# Designing a helical minibinder against Treponema YjcQ

How does a small protein grip a surface crowded with carboxylates, when those groups are already well solvated by water? That was the problem posed by this site on the YjcQ protein from Treponema, where acidic strands and loops surrounded a tyrosine and an isoleucine. All structures and binding effects described here were computed, and none was measured.

Target sequence: MKNTAKNTIVCYNANMTKAFKTIYTLLNRLEKGLDYEDFDAEKEISPKALKITENRWNAYIKMLNDAGYITGVRIDDYINGEIDIDISEISLTLQGLQYLAENTMMVRMWNAFKTVKEVKDTIVP

Starting binder, 90 residues: SLAEILATQAQVNKHAALLAQVKALQRQDDAKVIARLEAMGVGGPEMKKVAKEIMTKEEVKRAAMYKEMRDYYRAKRDKYKRKLRRLLAQ

Computed backbone of the complex, before any changes:
Amino acid sequence: MKNTAKNTIVCYNANMTKAFKTIYTLLNRLEKGLDYEDFDAEKEISPKALKITENRWNAYIKMLNDAGYITGVRIDDYINGEIDIDISEISLTLQGLQYLAENTMMVRMWNAFKTVKEVKDTIVP
Amino acid sequence: SLAEILATQAQVNKHAALLAQVKALQRQDDAKVIARLEAMGVGGPEMKKVAKEIMTKEEVKRAAMYKEMRDYYRAKRDKYKRKLRRLLAQ
Repeated sequence: MKNTAKNTIVCYNANMTKAFKTIYTLLNRLEKGLDYEDFDAEKEISPKALKITENRWNAYIKMLNDAGYITGVRIDDYINGEIDIDISEISLTLQGLQYLAENTMMVRMWNAFKTVKEVKDTIVP
Repeated sequence: SLAEILATQAQVNKHAALLAQVKALQRQDDAKVIARLEAMGVGGPEMKKVAKEIMTKEEVKRAAMYKEMRDYYRAKRDKYKRKLRRLLAQ
């Protein structure tokens, strides 16, 4: 009972961390791409590049687009349930840049916390 | 060279246009399926579920063909975009 509940909490936190890290990585790569005329979205932020399933990637792109954090994305929903997303013209918006800046600090705080948690878990029997 | 850059840009534009045409063809096919669903009184969130049940074998085959064509033309467009980026970096 207690071990099952603790494992559930750990799994939930790990999933939130994975999603947050993936979204952060996506936005961060777009931001760094602002320095380069040769930014290749397919090589930098595709499902393969982010090491996630296409279904999860579709959800993230839709969420970021709906939130106004990215632009230049073409999303086509077909009646057979297929979703086609084209990111060749993707760019970061000002809102996305602001979100990224706020979450860069959060990522740094999370990494520091995670290191402390891992040391605590190793010491406590 | 300038000539090579312009030719590569033309290839990008060509394959982008072909991709857009395939998407337009699939949207036209979708409109026909939607019209049949509406005639059956089906709307809203159930449309995609029912669409999968009523699409003919020919319609399913064409949708798969459109996906293959979209994937091909997108890959070609992106190939020439990468070549263009290399030429501009020289």

Each mutant was made from the incumbent, the best design up to that point. Changes always refer to the binder.

## Helix 1 and the basic face of helix 3

The first mutant combined p.Asp30Phe, p.Ile34Leu, p.Arg77Ser and p.Arg85Tyr. Binder Asp30 had rested against target Tyr78 and Ile79 and hydrogen-bonded to the latter's backbone, while binder Ile34 also touched that isoleucine. Binder Arg77 had engaged target Asp86 and Ser88, and binder Arg85 target Asp38 and Asp40. Predicted binding was greatly reduced. No reliable pose emerged, and although lost polar contacts were a plausible cause, no single change could be blamed.

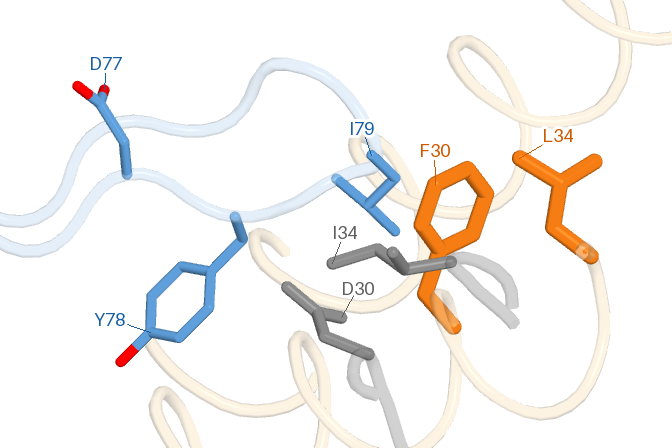
Changes p.Asp30Phe and p.Ile34Leu overlaid on the incumbent's pose, with old side chains gray, new ones orange, and target Asp77, Tyr78 and Ile79 blue. These views use one predicted model apiece and draw its polar contacts as dashes; the text counts only contacts that most of the models share.

Next, p.Leu25Gln replaced a helix 1 leucine that had no lasting contact with the target. Computed binding went up, and this became the incumbent. The glutamine made no steady contact either, but binder Arg82 gained a salt bridge to target Asp40 and binder Arg85 left target Asp38. The benefit was presumably indirect.

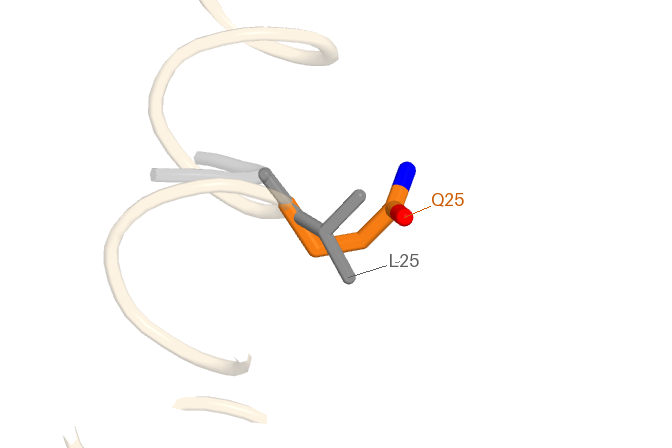
Change p.Leu25Gln, with no target residue near enough to draw.

Another mutant carried p.Ile34Lys, p.Arg70Asp, p.Lys81Gln and p.Arg85Lys. Binder Arg70 had leaned on target Tyr78 and formed salt bridges with target Glu82 and Asp84. Binder Ile34, Lys81 and Arg85 had met target Ile79, Glu89 and Glu37, respectively. Predicted affinity was far lower, and the complex could not be modelled with confidence. Placing an aspartate among acids and a lysine against a hydrophobic side chain may both have hurt.

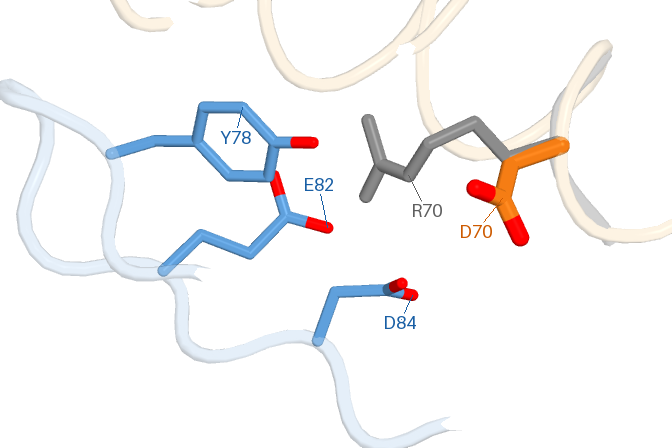
Change p.Arg70Asp overlaid on the incumbent's pose, beside target Tyr78, Glu82 and Asp84.

The changes p.Ala51Val, p.Lys67Arg, p.Arg74Gln and p.Arg77Lys came together. Binder Ala51 had touched target Ile79, and binder Lys67 target Glu82. Binder Arg74 had bridged target Asp84 and Asp86, while binder Arg77 reached target Asp86 and Ser88. Computed binding went down sharply, leaving no dependable pose. Neutralizing binder position 74 was one suspect, and crowding by the valine another.

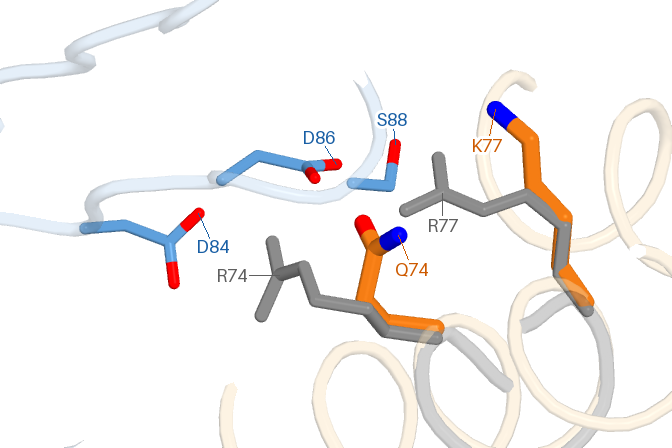
Changes p.Arg74Gln and p.Arg77Lys overlaid on the incumbent's pose, with target Asp84, Asp86 and Ser88.

On its own, p.Arg74Lys exchanged the arginine bridging target Asp84 and Asp86 for another cation. Predicted binding was greatly reduced, and the binder could not be placed reliably. Charge alone seemed insufficient here. Arginine's broad, flat guanidinium group can hydrogen-bond across neighboring carboxylates in a way that lysine's amine probably could not reproduce.

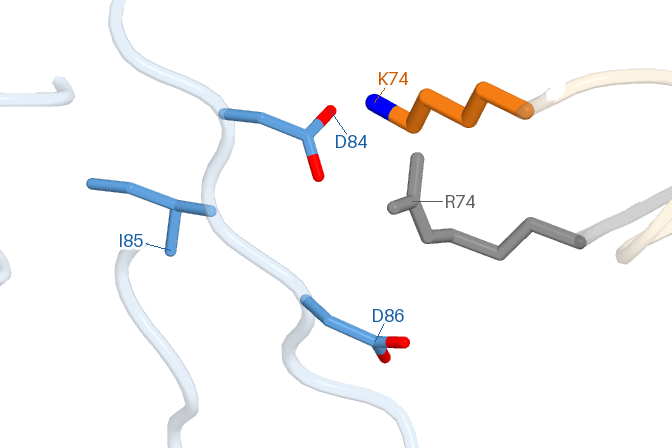
Change p.Arg74Lys overlaid on the incumbent's pose, with target Asp84, Ile85 and Asp86.

The next set was p.Asn13Gln, p.Asp71Lys, p.Asp78Asn and p.Lys81Gln. Binder Asn13 had no steady partner, binder Asp71 and Asp78 had sat near target Asp84 and Asp86, respectively, and binder Lys81 had paired with target Glu89. Predicted affinity was higher, and all four changes were carried forward. Of the new residues, only Asn78 so much as grazed the target, at Ser88. Relief of repulsion between acids may have outweighed the lost salt bridge, though the changes were not separated.

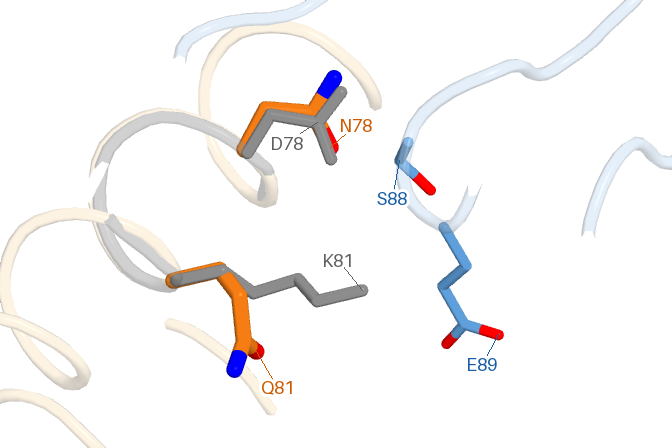
Changes p.Lys81Gln and p.Asp78Asn, with target Ser88 and Glu89.

Farther along helix 3, p.Arg82Tyr replaced an arginine that lay against target Asp38 and formed a salt bridge with target Asp40. Computed binding went down. The tyrosine kept the packing but not the ion pair, and binder Arg86 lost its bridge to target Asp38. New hydrogen bonds from binder Arg85 to the backbone of target Phe39 and Ser88 apparently did not compensate.

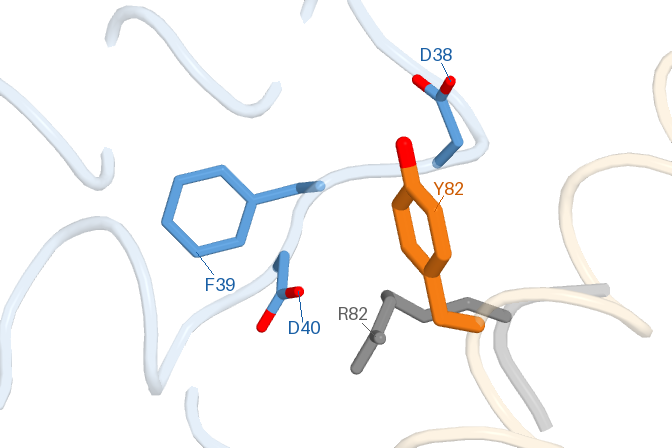
Change p.Arg82Tyr, with target Asp38, Phe39 and Asp40.

## Around target Tyr78 and Ile79

One mutant joined p.Lys23Leu, p.Gln26Ile, p.Asp30Val and p.Arg77Gln. Binder Lys23 had paired with target Asp76, binder Gln26 had touched target Tyr78, and binder Asp30 had held the backbone of target Ile79. Binder Arg77 had bonded to target Asp86 and Ser88, though near the like charge of target Arg74. Predicted affinity was much lower. With no trustworthy pose, it could only be inferred that added hydrophobicity failed to replace the polar bonds.

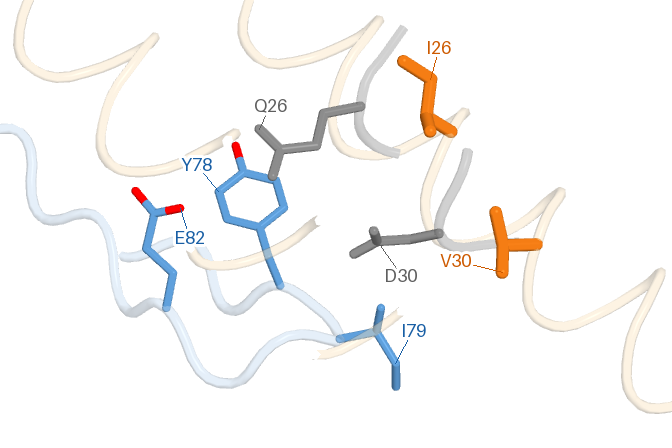
Changes p.Asp30Val and p.Gln26Ile overlaid on the incumbent's pose, with target Tyr78, Ile79 and Glu82.

The change p.Lys23Leu was also combined with p.Val33Ser, p.Lys48Leu and p.Arg77Met. Binder Lys23, Lys48 and Arg77 had formed salt bridges with target Asp76, Asp77 and Asp86, respectively, and binder Val33 and Lys48 had flanked target Ile79. Predicted binding was strongly reduced. Binder Leu48 still met that isoleucine, joined by binder Met47 as Leu37 lost contact, but the other new side chains only brushed the target. The missing salt bridges were the likeliest cost.

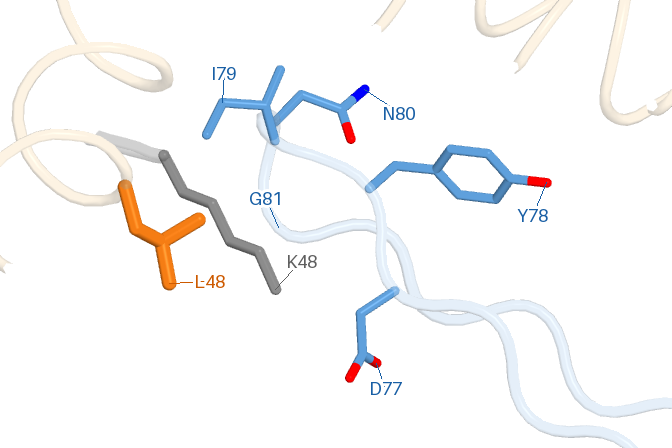
Change p.Lys48Leu, with target Asp77, Tyr78, Ile79, Asn80 and Gly81.

## Positions off the contact surface

In a binder loop, p.Gly43Tyr replaced a glycine with no regular target contact. Predicted binding was essentially unchanged, and the incumbent stayed. The tyrosine found no stable partner, which probably explained the indifference.

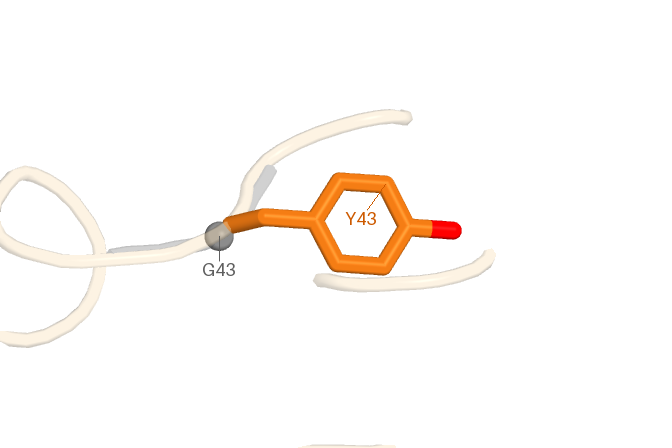
Change p.Gly43Tyr, with no target residue within drawing range.

On helix 3, p.Met69Glu replaced a methionine that likewise lacked a steady target contact. Predicted binding was improved, and the change was kept. The glutamate did not engage the target either, so the contacts left this gain unexplained.

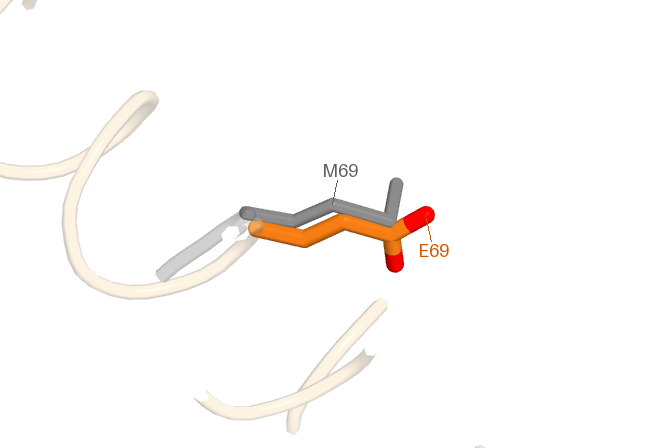
Change p.Met69Glu, with no target residue close enough to show.

## Along the acidic strands

The changes p.Leu37Phe, p.Lys48Glu, p.Arg77Val and p.Asn78Leu followed. Binder Leu37 and Lys48 had contacted target Ile79, with the lysine also bridging to target Asp77. Binder Arg77 had bonded to target Asp86 and Ser88, and binder Asn78 had skimmed that serine. Computed binding went down steeply. Binder Phe37 still touched target Ile79 and binder Leu78 reached target Glu42, but binder Glu48 and Val77 had no steady partners. Packing against the target's acidic loop also thinned. Losing cations opposite aspartates probably contributed.

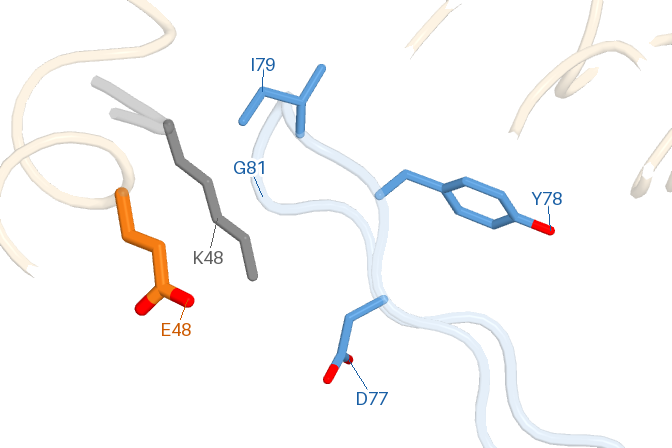
Change p.Lys48Glu, with target Asp77, Tyr78, Ile79 and Gly81.

Glutamates were introduced through p.Lys23Glu, p.Gln26Glu, p.Asp30Glu and p.Arg74Glu. Binder Lys23 had paired with target Asp76, binder Gln26 and Asp30 had covered the target's Tyr78 and Ile79 patch, and binder Arg74 had spanned target Asp84 and Asp86. Predicted affinity was far lower. Binder Glu26 hydrogen-bonded to target Tyr78, and binder Glu30 preserved the aspartate's contacts. Binder Glu23 and Glu74 both paired with the target's own Arg74, but they sat among target Asp76, Asp84 and Asp86, whose repulsion likely dominated.

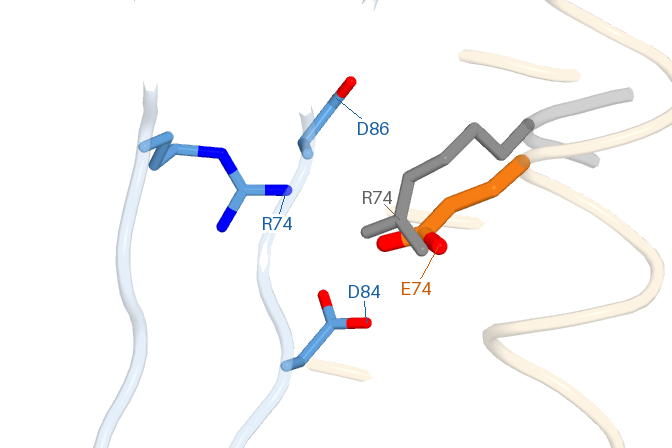
Binder change p.Arg74Glu, with target Arg74, Asp84 and Asp86.

A further mutant held p.Lys23Asn, p.Arg27Lys, p.Arg74Phe and p.Arg86Met. Binder Lys23 had bridged to target Asp76, which binder Arg27 only grazed. Binder Arg74 had paired with target Asp84 and Asp86, and binder Arg86 with target Asp38. Predicted binding was reduced. Binder Lys27 took over the bridge to target Asp76, leaving binder Asn23 with glancing contacts. Binder Phe74 lay against target Asp86, and binder Met86 disengaged. The replacement bridge and retained packing may have cushioned the loss of charge.

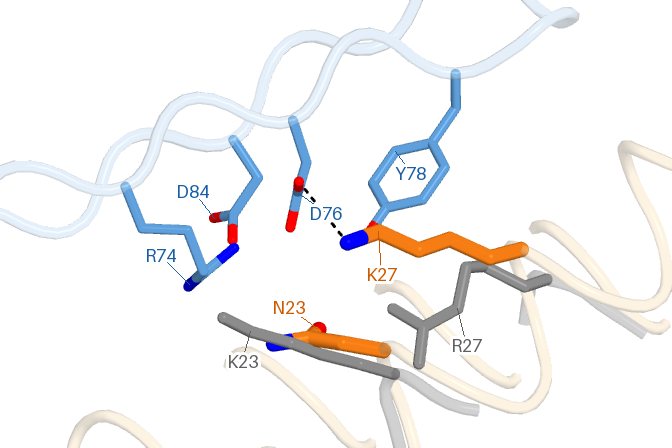
Changes p.Lys23Asn and p.Arg27Lys, with target Arg74, Asp76, Tyr78 and Asp84.

## Beside target Ser88 and Ile79

The reversion p.Asn78Asp replaced an asparagine that lightly touched target Ser88. Predicted binding was about unchanged, so the incumbent stood. The aspartate made the same faint contact, suggesting that neutralizing this position had not been the main source of the earlier gain.

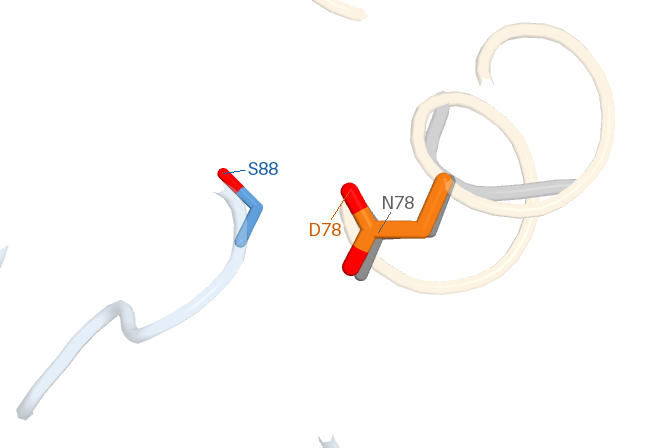
Change p.Asn78Asp, with target Ser88.

With p.Asp30Glu, the binder acid that touched target Tyr78 and bonded to the backbone of target Ile79 grew by a methylene. Predicted affinity stayed about level, and the change was not adopted. Glutamate kept those contacts, although binder Arg70 slipped off target Tyr78. Either acid appeared able to serve.

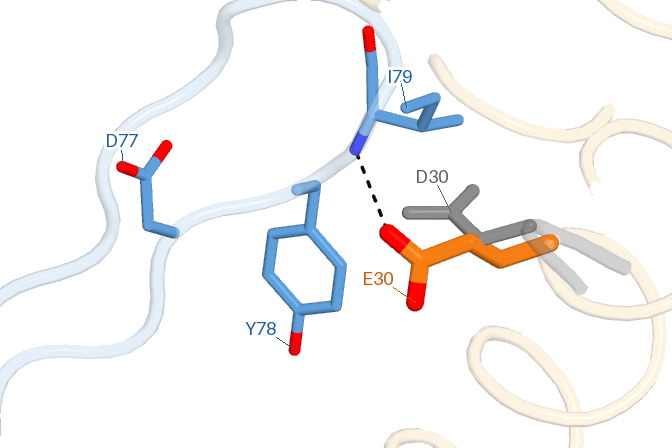
Change p.Asp30Glu, with target Asp77, Tyr78 and Ile79.

On helix 2, p.Met47Gln replaced a methionine at the fringe of target Ile79. Computed binding hardly moved, and the incumbent remained. Binder Ala89 picked up a contact with target Glu37, while the glutamine stayed marginal, probably too peripheral to matter.

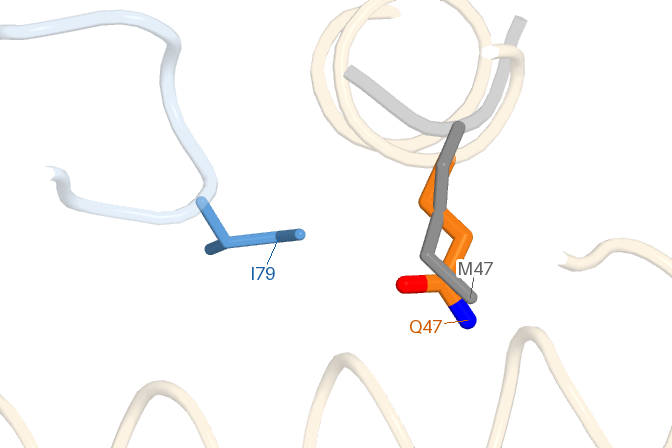
Change p.Met47Gln, with target Ile79.

## The whole interface

The best design was the incumbent established by p.Met69Glu, which also carried p.Asn13Gln, p.Leu25Gln, p.Asp71Lys, p.Asp78Asn and p.Lys81Gln. Its predicted affinity was far higher than the starting binder's, and its interface was modelled confidently, although none of the changed residues made substantial target contact.

Final sequence: SLAEILATQAQVQKHAALLAQVKAQQRQDDAKVIARLEAMGVGGPEMKKVAKEIMTKEEVKRAAMYKEERKYYRAKRNKYQRKLRRLLAQ

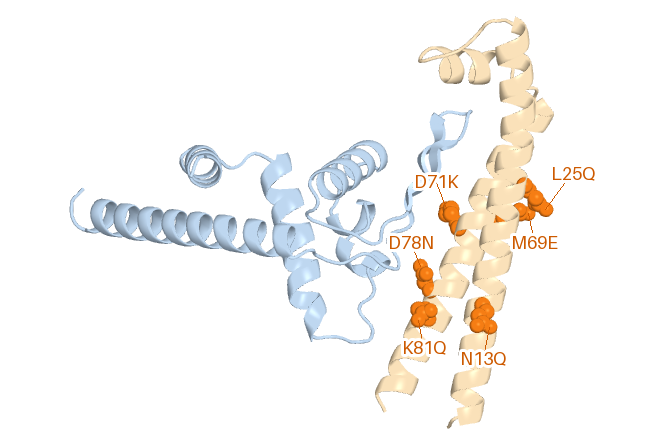
The final complex, with the target pale blue, the binder pale orange, and side chains differing from the start as orange spheres.

The predictions favored cations facing the target's acids. Binder Arg70, Arg74 and Arg77 lined target Glu82, Asp84 and Asp86, binder Lys23 and Lys48 met target Asp76 and Asp77, and binder Arg82, Arg85 and Arg86 reached the acidic loops. The cleanest evidence was at binder position 74, where even lysine could not replace arginine, and at 82, where tyrosine fell short. Support for the others came from combined changes.

The favored designs also enclosed target Ile79 with the nonpolar side chains of binder Val33, Ile34, Leu37 and Ala51, while aspartate or glutamate at binder position 30 held its backbone. The predictions argued against putting acids at the binder's salt-bridging positions, or trading those bridges for hydrophobic contact.